An aspartate in a strand of the target sits at the heart of this site, with a histidine beside it, a helix bearing arginine and lysine to one side, and an extended tail to the other. The target is an HMA domain-containing protein from carrot (Daucus carota subsp. sativus), and the binder is a nanobody. All structures and binding effects described here are computed predictions, not measurements.

Target sequence: MLALYFNFVFTVLISSDSAQKIELKVNMKCQKCRTEVLKAVTKVPGVDHVSANVENEVVTIIGDVDPVLVTSKVRKAGKRAEIIGVGPARREN

Starting nanobody: QVQLQESGGGLVQAGGSLRLSCAVSGITVSNVDVYWYRQAPGKQRELVAIILADGSTLYADSAKGRFTISRDNTKNTVYLQMDNLKPEDTAVYYCNALYGTTVYWGQGTQVTVSS

Folding the sequences together gives this model.
Amino acid sequence: MLALYFNFVFTVLISSDSAQKIELKVNMKCQKCRTEVLKAVTKVPGVDHVSANVENEVVTIIGDVDPVLVTSKVRKAGKRAEIIGVGPARREN
Amino acid sequence: QVQLQESGGGLVQAGGSLRLSCAVSGITVSNVDVYWYRQAPGKQRELVAIILADGSTLYADSAKGRFTISRDNTKNTVYLQMDNLKPEDTAVYYCNALYGTTVYWGQGTQVTVSS
Repeated sequence: MLALYFNFVFTVLISSDSAQKIELKVNMKCQKCRTEVLKAVTKVPGVDHVSANVENEVVTIIGDVDPVLVTSKVRKAGKRAEIIGVGPARREN
Repeated sequence: QVQLQESGGGLVQAGGSLRLSCAVSGITVSNVDVYWYRQAPGKQRELVAIILADGSTLYADSAKGRFTISRDNTKNTVYLQMDNLKPEDTAVYYCNALYGTTVYWGQGTQVTVSS
């Protein structure tokens, strides 16, 4: 009983609400370029949300995703992309 | 207390229409990008449509020409109009928005399309 309860609580805490925030610098100067980036990134499993700011050329990805994988997808879409930040994010219902 | 709540799902025959709502509270809907995702049993969650804060829209290939995302700022609500529905559109539909470093999800609304 106690061991199962502890294990259940531990599993819920690990799996429930954490995500990463990944920031990429991406060469996108127009709305069409922004759309192409959004389409490429949102197909990556684990992505919850993407913000793309054309003015500062930063793409912010929230999700449980591999930063290297998402960067590769942007590059395969024909864009230059560099990881400029990785940090914590959260999910809420 | 940011919350998103989906509604408008139900059972519909193929070829029919539904309008989903994503009611947003705790933030102003025109300041955030709002996503619609869907997930069928045993499948990965997939993007359906986006309305960006600036009002521009993006659709997944499966949704183009059949679905329309829109926003009513006076009701703080995003809509997904779904026309010409097909059995493969059967899924739980979710909306989400990013505020700060947190993605807020709704609880989902079931859409079932019978043949």

Residues are numbered sequentially along each chain, without an antibody numbering scheme. At the start, the binder's CDR2 faces the target's helix, its framework residues Tyr37, Arg45 and Trp105 gather around the target's Asp48, and its CDR3 runs alongside the tail. Each design is made from the best one so far, the incumbent, and compared with it.

What does Y35K/L98Y do, given that the binder's Tyr35 in CDR1 rests against the target's Thr42, His49 and Val50 and hydrogen-bonds to the Val50 backbone, while Leu98 in CDR3 touches His49 and Ile62? The calculation heavily disfavors it, and no reliable binding arrangement emerges. Lysine probably cannot replace the broad tyrosine ring, and a new ring at 98 may crowd the strands, but the two effects cannot be separated.

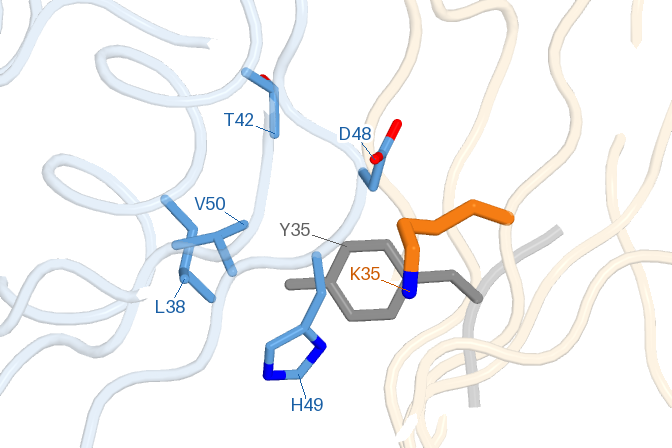
Y35K is shown near the target's Thr42, His49 and Val50, with the old side chain gray, the new one orange and target residues blue. Each close-up shows one of several predicted models, with close polar atoms joined by dashes; the description keeps to bonds found in a majority of the models.

How does L98A fare, trimming the binder leucine that touches the target's His49 and Ile62? It is predicted to strengthen binding greatly and becomes the incumbent. Ala98 keeps the His49 contact and gives up Ile62, while the binder's Val103 gains a contact with the target's Arg91. A smaller side chain may let CDR3 settle more comfortably against the strands and tail.

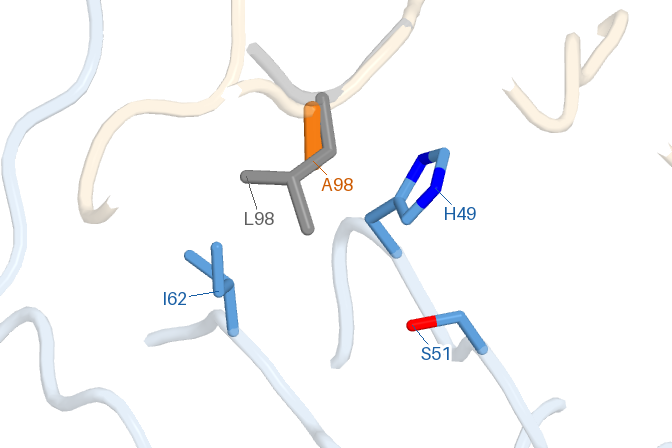
L98A is shown with the target's His49, Ser51 and Ile62.

What follows from D54S/A98L, where the binder's Asp54 in CDR2 forms a salt bridge with the target's Arg34 and Ala98 touches His49? The modelled interaction gets much weaker, and the binder has no dependable placement. Restoring leucine undoes the previous gain. Since the starting design does dock with Leu98, removing the charge opposite Arg34 probably adds to the damage.

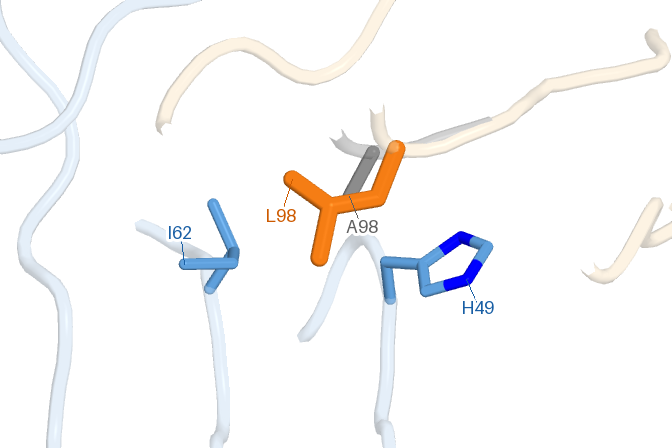
A98L is shown with the target's His49 and Ile62.

The binder's Asp33 in CDR1 only grazes the target's His49, Val50 and Ser51, so what is the effect of D33N? It is predicted to be deleterious. Asn33 hydrogen-bonds through its backbone to His49 and also bonds to the Val50 backbone, while the binder's Arg45 ends up near the target's like-charged Arg91. That repulsion may contribute, but the contacts do not clearly explain the result. Extra hydrogen bonds need not make a better design.

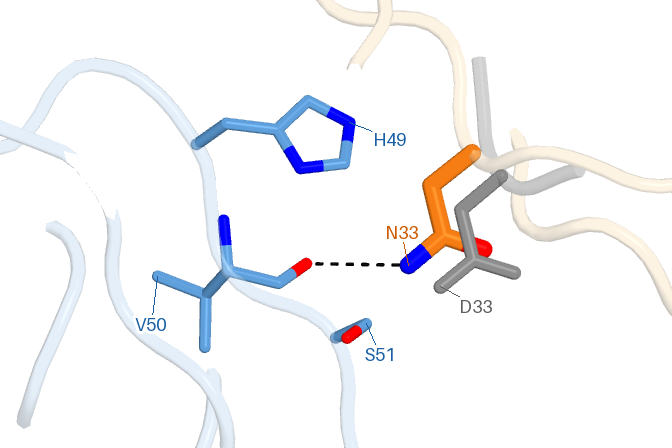
D33N is shown with the target's His49, Val50 and Ser51.

How does L52F/N96L compare, when the binder's Leu52 in CDR2 lies against the target's Arg34 and Leu38, and Asn96 in CDR3 hydrogen-bonds to His49 and the Asp48 backbone? It is predicted to weaken binding sharply, leaving no trustworthy model of the complex. The leucine side chain cannot make those hydrogen bonds, and phenylalanine may be too bulky beside the helix. Either could be responsible.

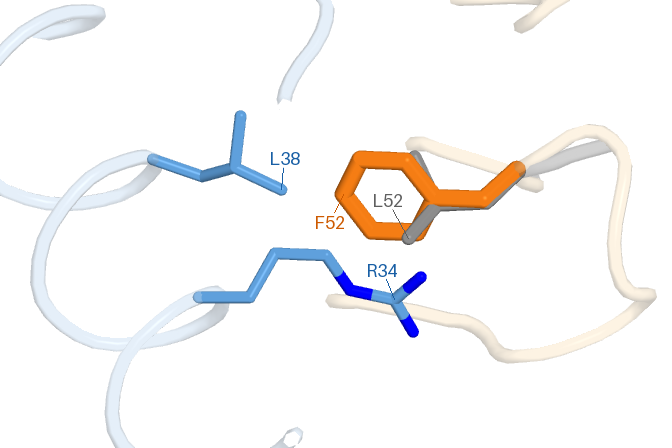
L52F, laid onto the earlier design's pose, is shown with the target's Arg34 and Leu38.

What about L52Y alone, at the same spot against the target's Arg34 and Leu38? This design is strongly disfavored by the calculation. Tyr52 touches both residues, but the binder loses the salt bridge from Asp54 to Arg34 and the contacts of Tyr35 with Thr42 and Val103 with Arg91. Its Gln44 now meets the target's Pro45, and its Arg45 approaches Arg91. Such scattered changes suggest that the ring shifts the whole binder on the target.

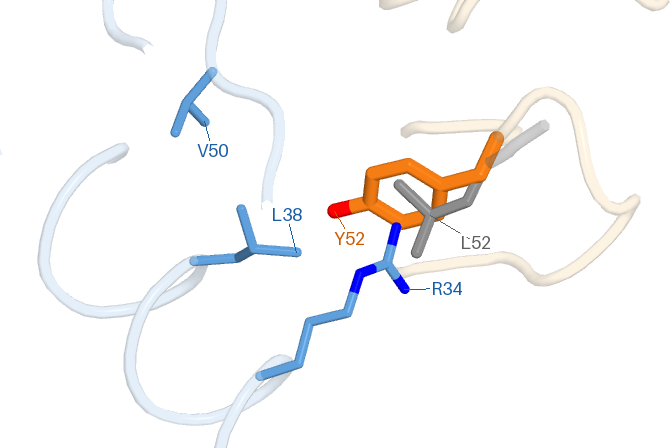
L52Y is shown with the target's Arg34, Leu38 and Val50.

The binder's Leu58 in CDR2 leans on the target's Leu38 and Lys39, and its Thr101 in CDR3 touches Lys21 and pairs backbones with Arg90; what does L58Y/T101V bring? The modelled interaction gets weaker. Val101 keeps both of threonine's contacts, but Tyr58 retains only Lys39. The binder's Tyr35 also loses Thr42, although the Ala98 backbone gains a hydrogen bond to His49. A poorer fit along the helix is a plausible cause, though neither substitution is tested alone.

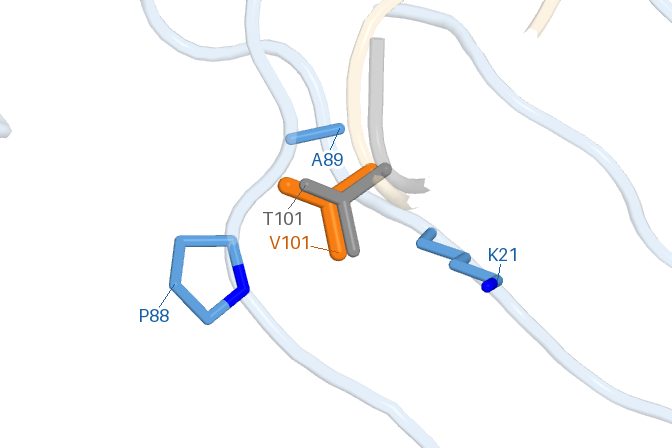
T101V is shown with the target's Lys21, Pro88 and Ala89.

Where does Y104F lead, taking the hydroxyl from a CDR3 tyrosine that lies against the target's Glu92? It is predicted to be neutral, and the incumbent stays. Phe104 makes the same contact, so the hydroxyl appears to contribute little.

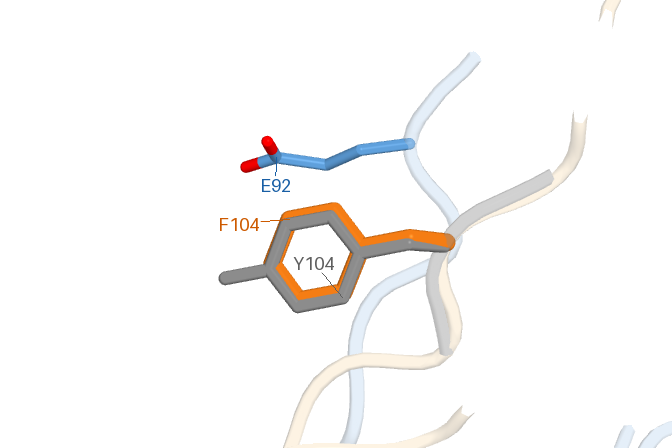
Y104F is shown with the target's Glu92.

What happens with D33L/L58R, where the binder's Asp33 skims the target's His49, Val50 and Ser51, and Leu58 contacts Leu38 and Lys39? Predicted binding falls steeply, and the calculation finds no convincing way to dock the binder. Arginine would bring positive charge to a helix that already carries Arg34 and Lys39. Losing the aspartate may also matter, since replacing it with asparagine is disfavored too.

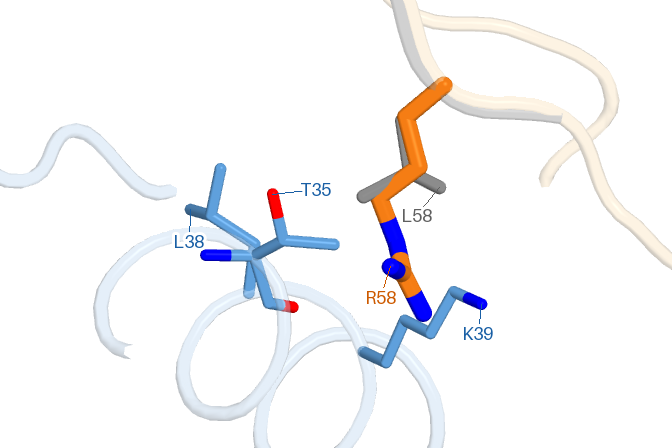
L58R, laid onto the earlier design's pose, is shown with the target's Thr35, Leu38 and Lys39.

How does Y104L perform, placing an aliphatic side chain where the binder's tyrosine meets the target's Glu92? It is predicted to be highly deleterious. Leu104 still reaches Glu92, but the binder's Tyr37 loses its hydrogen bond to the Val47 backbone, and Thr101 loses contact with Lys21. Because phenylalanine is tolerated, the aromatic ring seems to be what counts, perhaps by supporting the shape of CDR3.

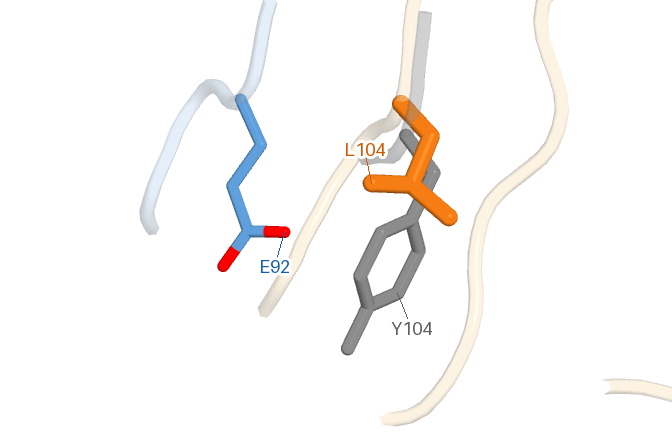
Y104L is shown with the target's Glu92.

What is the result of L58E/T101S, replacing the binder leucine against the target's Leu38 and Lys39 and the threonine that touches Lys21 and pairs with the Arg90 backbone? The modelled interaction is essentially unchanged, so the incumbent is kept. Glu58 trades leucine's contacts for packing and a hydrogen bond with the target's Thr35. Ser101 keeps the backbone pairing but lets go of Lys21. Gains and losses may cancel, and an acid appears acceptable near this basic helix.

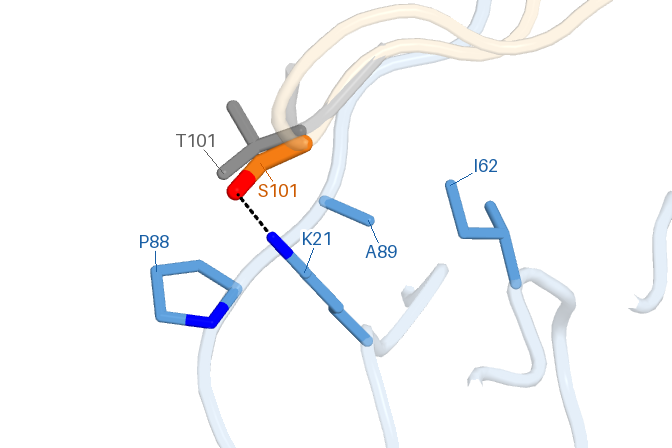
T101S is shown with the target's Lys21, Ile62, Pro88 and Ala89.

In CDR2, the binder's Ser56 hydrogen-bonds to the target's Arg34 while Leu58 sits against Leu38 and Lys39; how does S56D/L58I fare? The calculation favors it, and it becomes the incumbent, carrying Ala98 with it. Asp56 forms a salt bridge with Arg34, and Ile58 touches Thr35 as well as Leu38 and Lys39. The target's Lys39 also gains a hydrogen bond from the binder's Tyr59 backbone and a salt bridge with Asp61, while the binder's Tyr37 loses its bond to Val47. Better charge matching and a closer fit to the helix probably help, but the credit belongs to the pair.

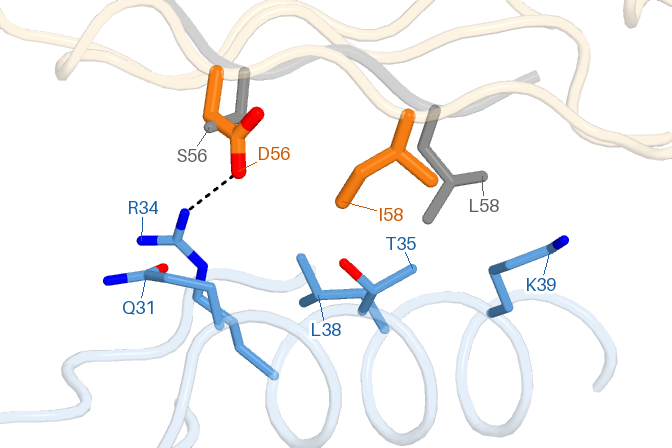
S56D/L58I is shown with the target's Arg34, Thr35, Leu38 and Lys39.

What comes of G100L, adding a side chain to a CDR3 glycine that scarcely reaches the target's Lys21 and Ile62? The predicted effect is neutral, and the substitution is not retained. Leu100 is just as marginal a partner for those residues, and the binder's Thr101 loses its Lys21 contact. The added bulk seems to find little target surface to cover.

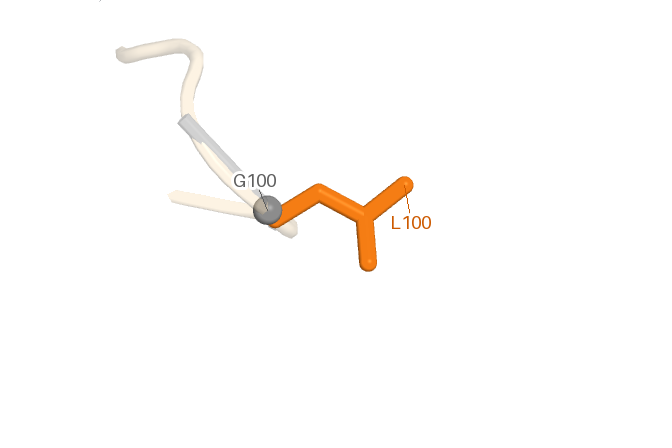
G100L is shown, with no target residue close enough to be drawn.

How does the calculation treat Y35R/N96S, which replaces the binder tyrosine spanning the target's Thr42, His49 and Val50, and the asparagine bonded to the Asp48 backbone? It predicts far weaker binding and yields no credible docked structure. Arginine may fit the tyrosine's place poorly, and serine may be too short to reach Asp48. Both positions have now featured in other heavily disfavored pairs, which suggests they matter without isolating either.

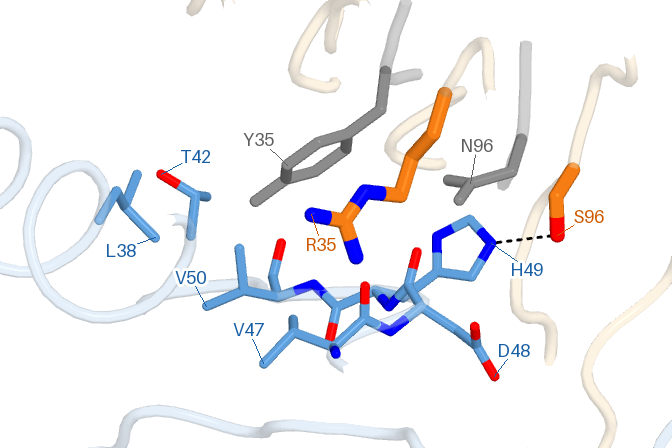
Y35R/N96S is shown with the target's Thr42, Asp48, His49 and Val50.

What does Y59K/T102S change, given that the binder's Tyr59 in CDR2 bonds through its backbone to the target's Lys39, and Thr102 in CDR3 touches Arg90 and Glu92? The modelled interaction stays about level, and the incumbent stands. Lys59 preserves the backbone bond, and Ser102 keeps only Arg90. The binder gains hydrogen bonds from Trp105 to the target's Asp48 and from Gln107 to Asn93, while Thr101 loses Lys21. These exchanges may balance, and a bond made by the main chain can survive a very different side chain.

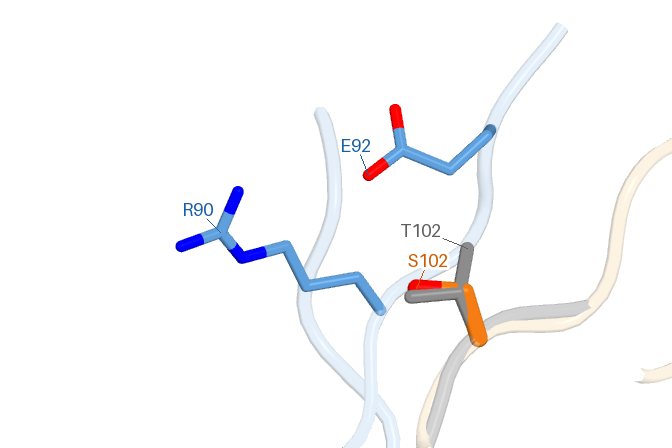
T102S is shown with the target's Arg90 and Glu92.

The binder's Val103 in CDR3 nestles among the target's Asp48, Ile62 and Arg91 and pairs backbones with Arg90 and Glu92, so what does V103D do? It is predicted to weaken binding drastically, and the complex can no longer be modelled with confidence. Despite the nearby arginines, aspartate would place a partly buried charge against nonpolar Ile62 and acidic Asp48. It is also less suited than valine to an extended strand.

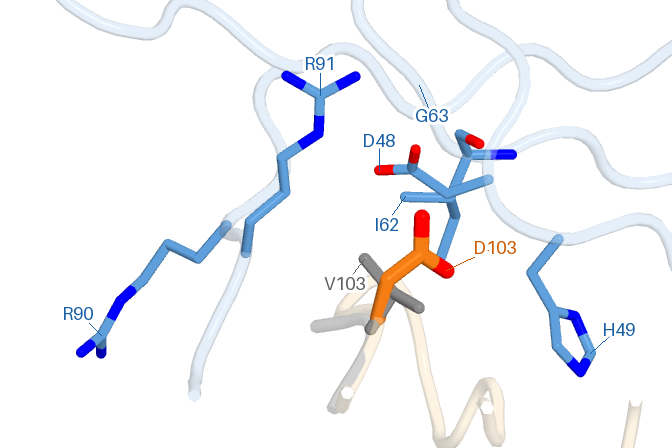
V103D, laid onto the earlier design's pose, is shown with the target's Asp48, Ile62, Arg90 and Arg91.

How does L52F/Y59G turn out, with the binder's Leu52 against the target's Arg34 and Leu38 and the Tyr59 backbone bonded to Lys39? It is disfavored by a wide margin. Phe52 keeps both contacts, but Gly59 only brushes Lys39. The binder's Ile58 and Lys64 also draw away from Lys39, the latter easing a like-charge encounter, and Tyr35 loses Thr42. That last loss echoes L52Y and hints that a ring at 52 again displaces the binder, though a flexible glycine could also loosen CDR2.

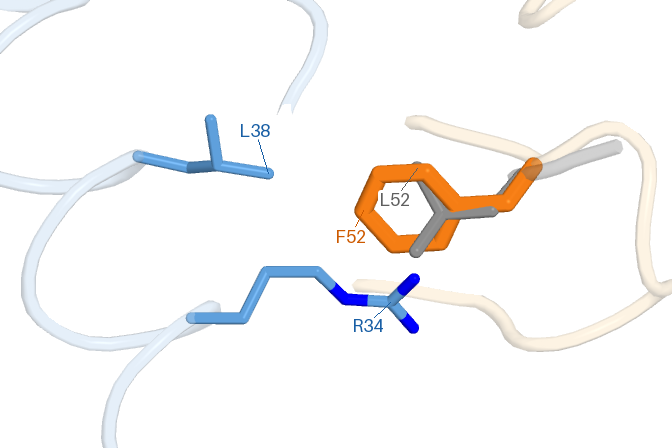
L52F is shown with the target's Arg34 and Leu38.

The best design overall carries S56D/L58I/L98A. Its interface is modelled with confidence, and it is predicted to bind much more strongly than the starting nanobody.

Final sequence: QVQLQESGGGLVQAGGSLRLSCAVSGITVSNVDVYWYRQAPGKQRELVAIILADGDTIYADSAKGRFTISRDNTKNTVYLQMDNLKPEDTAVYYCNAAYGTTVYWGQGTQVTVSS

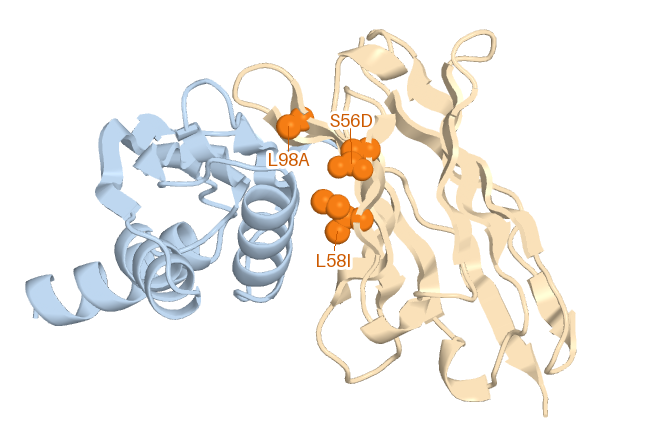
The final complex is shown with the target pale blue, the binder pale orange and the side chains that differ from the start as orange spheres.

Along the target's helix, the predictions favor acidic and aliphatic partners: the binder's Asp54 and Asp56 for Arg34, Asp61 for Lys39, and Leu52 and Ile58 against Leu38. Every design with a ring at 52 or 58, or arginine at 58, is disfavored, although only L52Y is tested alone.

At the central strand, the preferred design keeps the binder's Tyr35 across Thr42, His49 and Val50, Asp33 beside His49, and Asn96 bonded to the Asp48 backbone. The framework's Tyr37, Arg45 and Trp105 also engage Asp48, but they are never varied. The clearest single gain in predicted binding comes from making position 98 small.

Along the target's tail, the predictions favor CDR3 backbone pairing with Arg90 and Glu92, a nonpolar valine at 103 and an aromatic ring at 104. Positions 59, 100, 101 and 102 each accept some change. The choices to avoid are bulk at 52 or 98, an acid at 103, and loss of the ring at 104.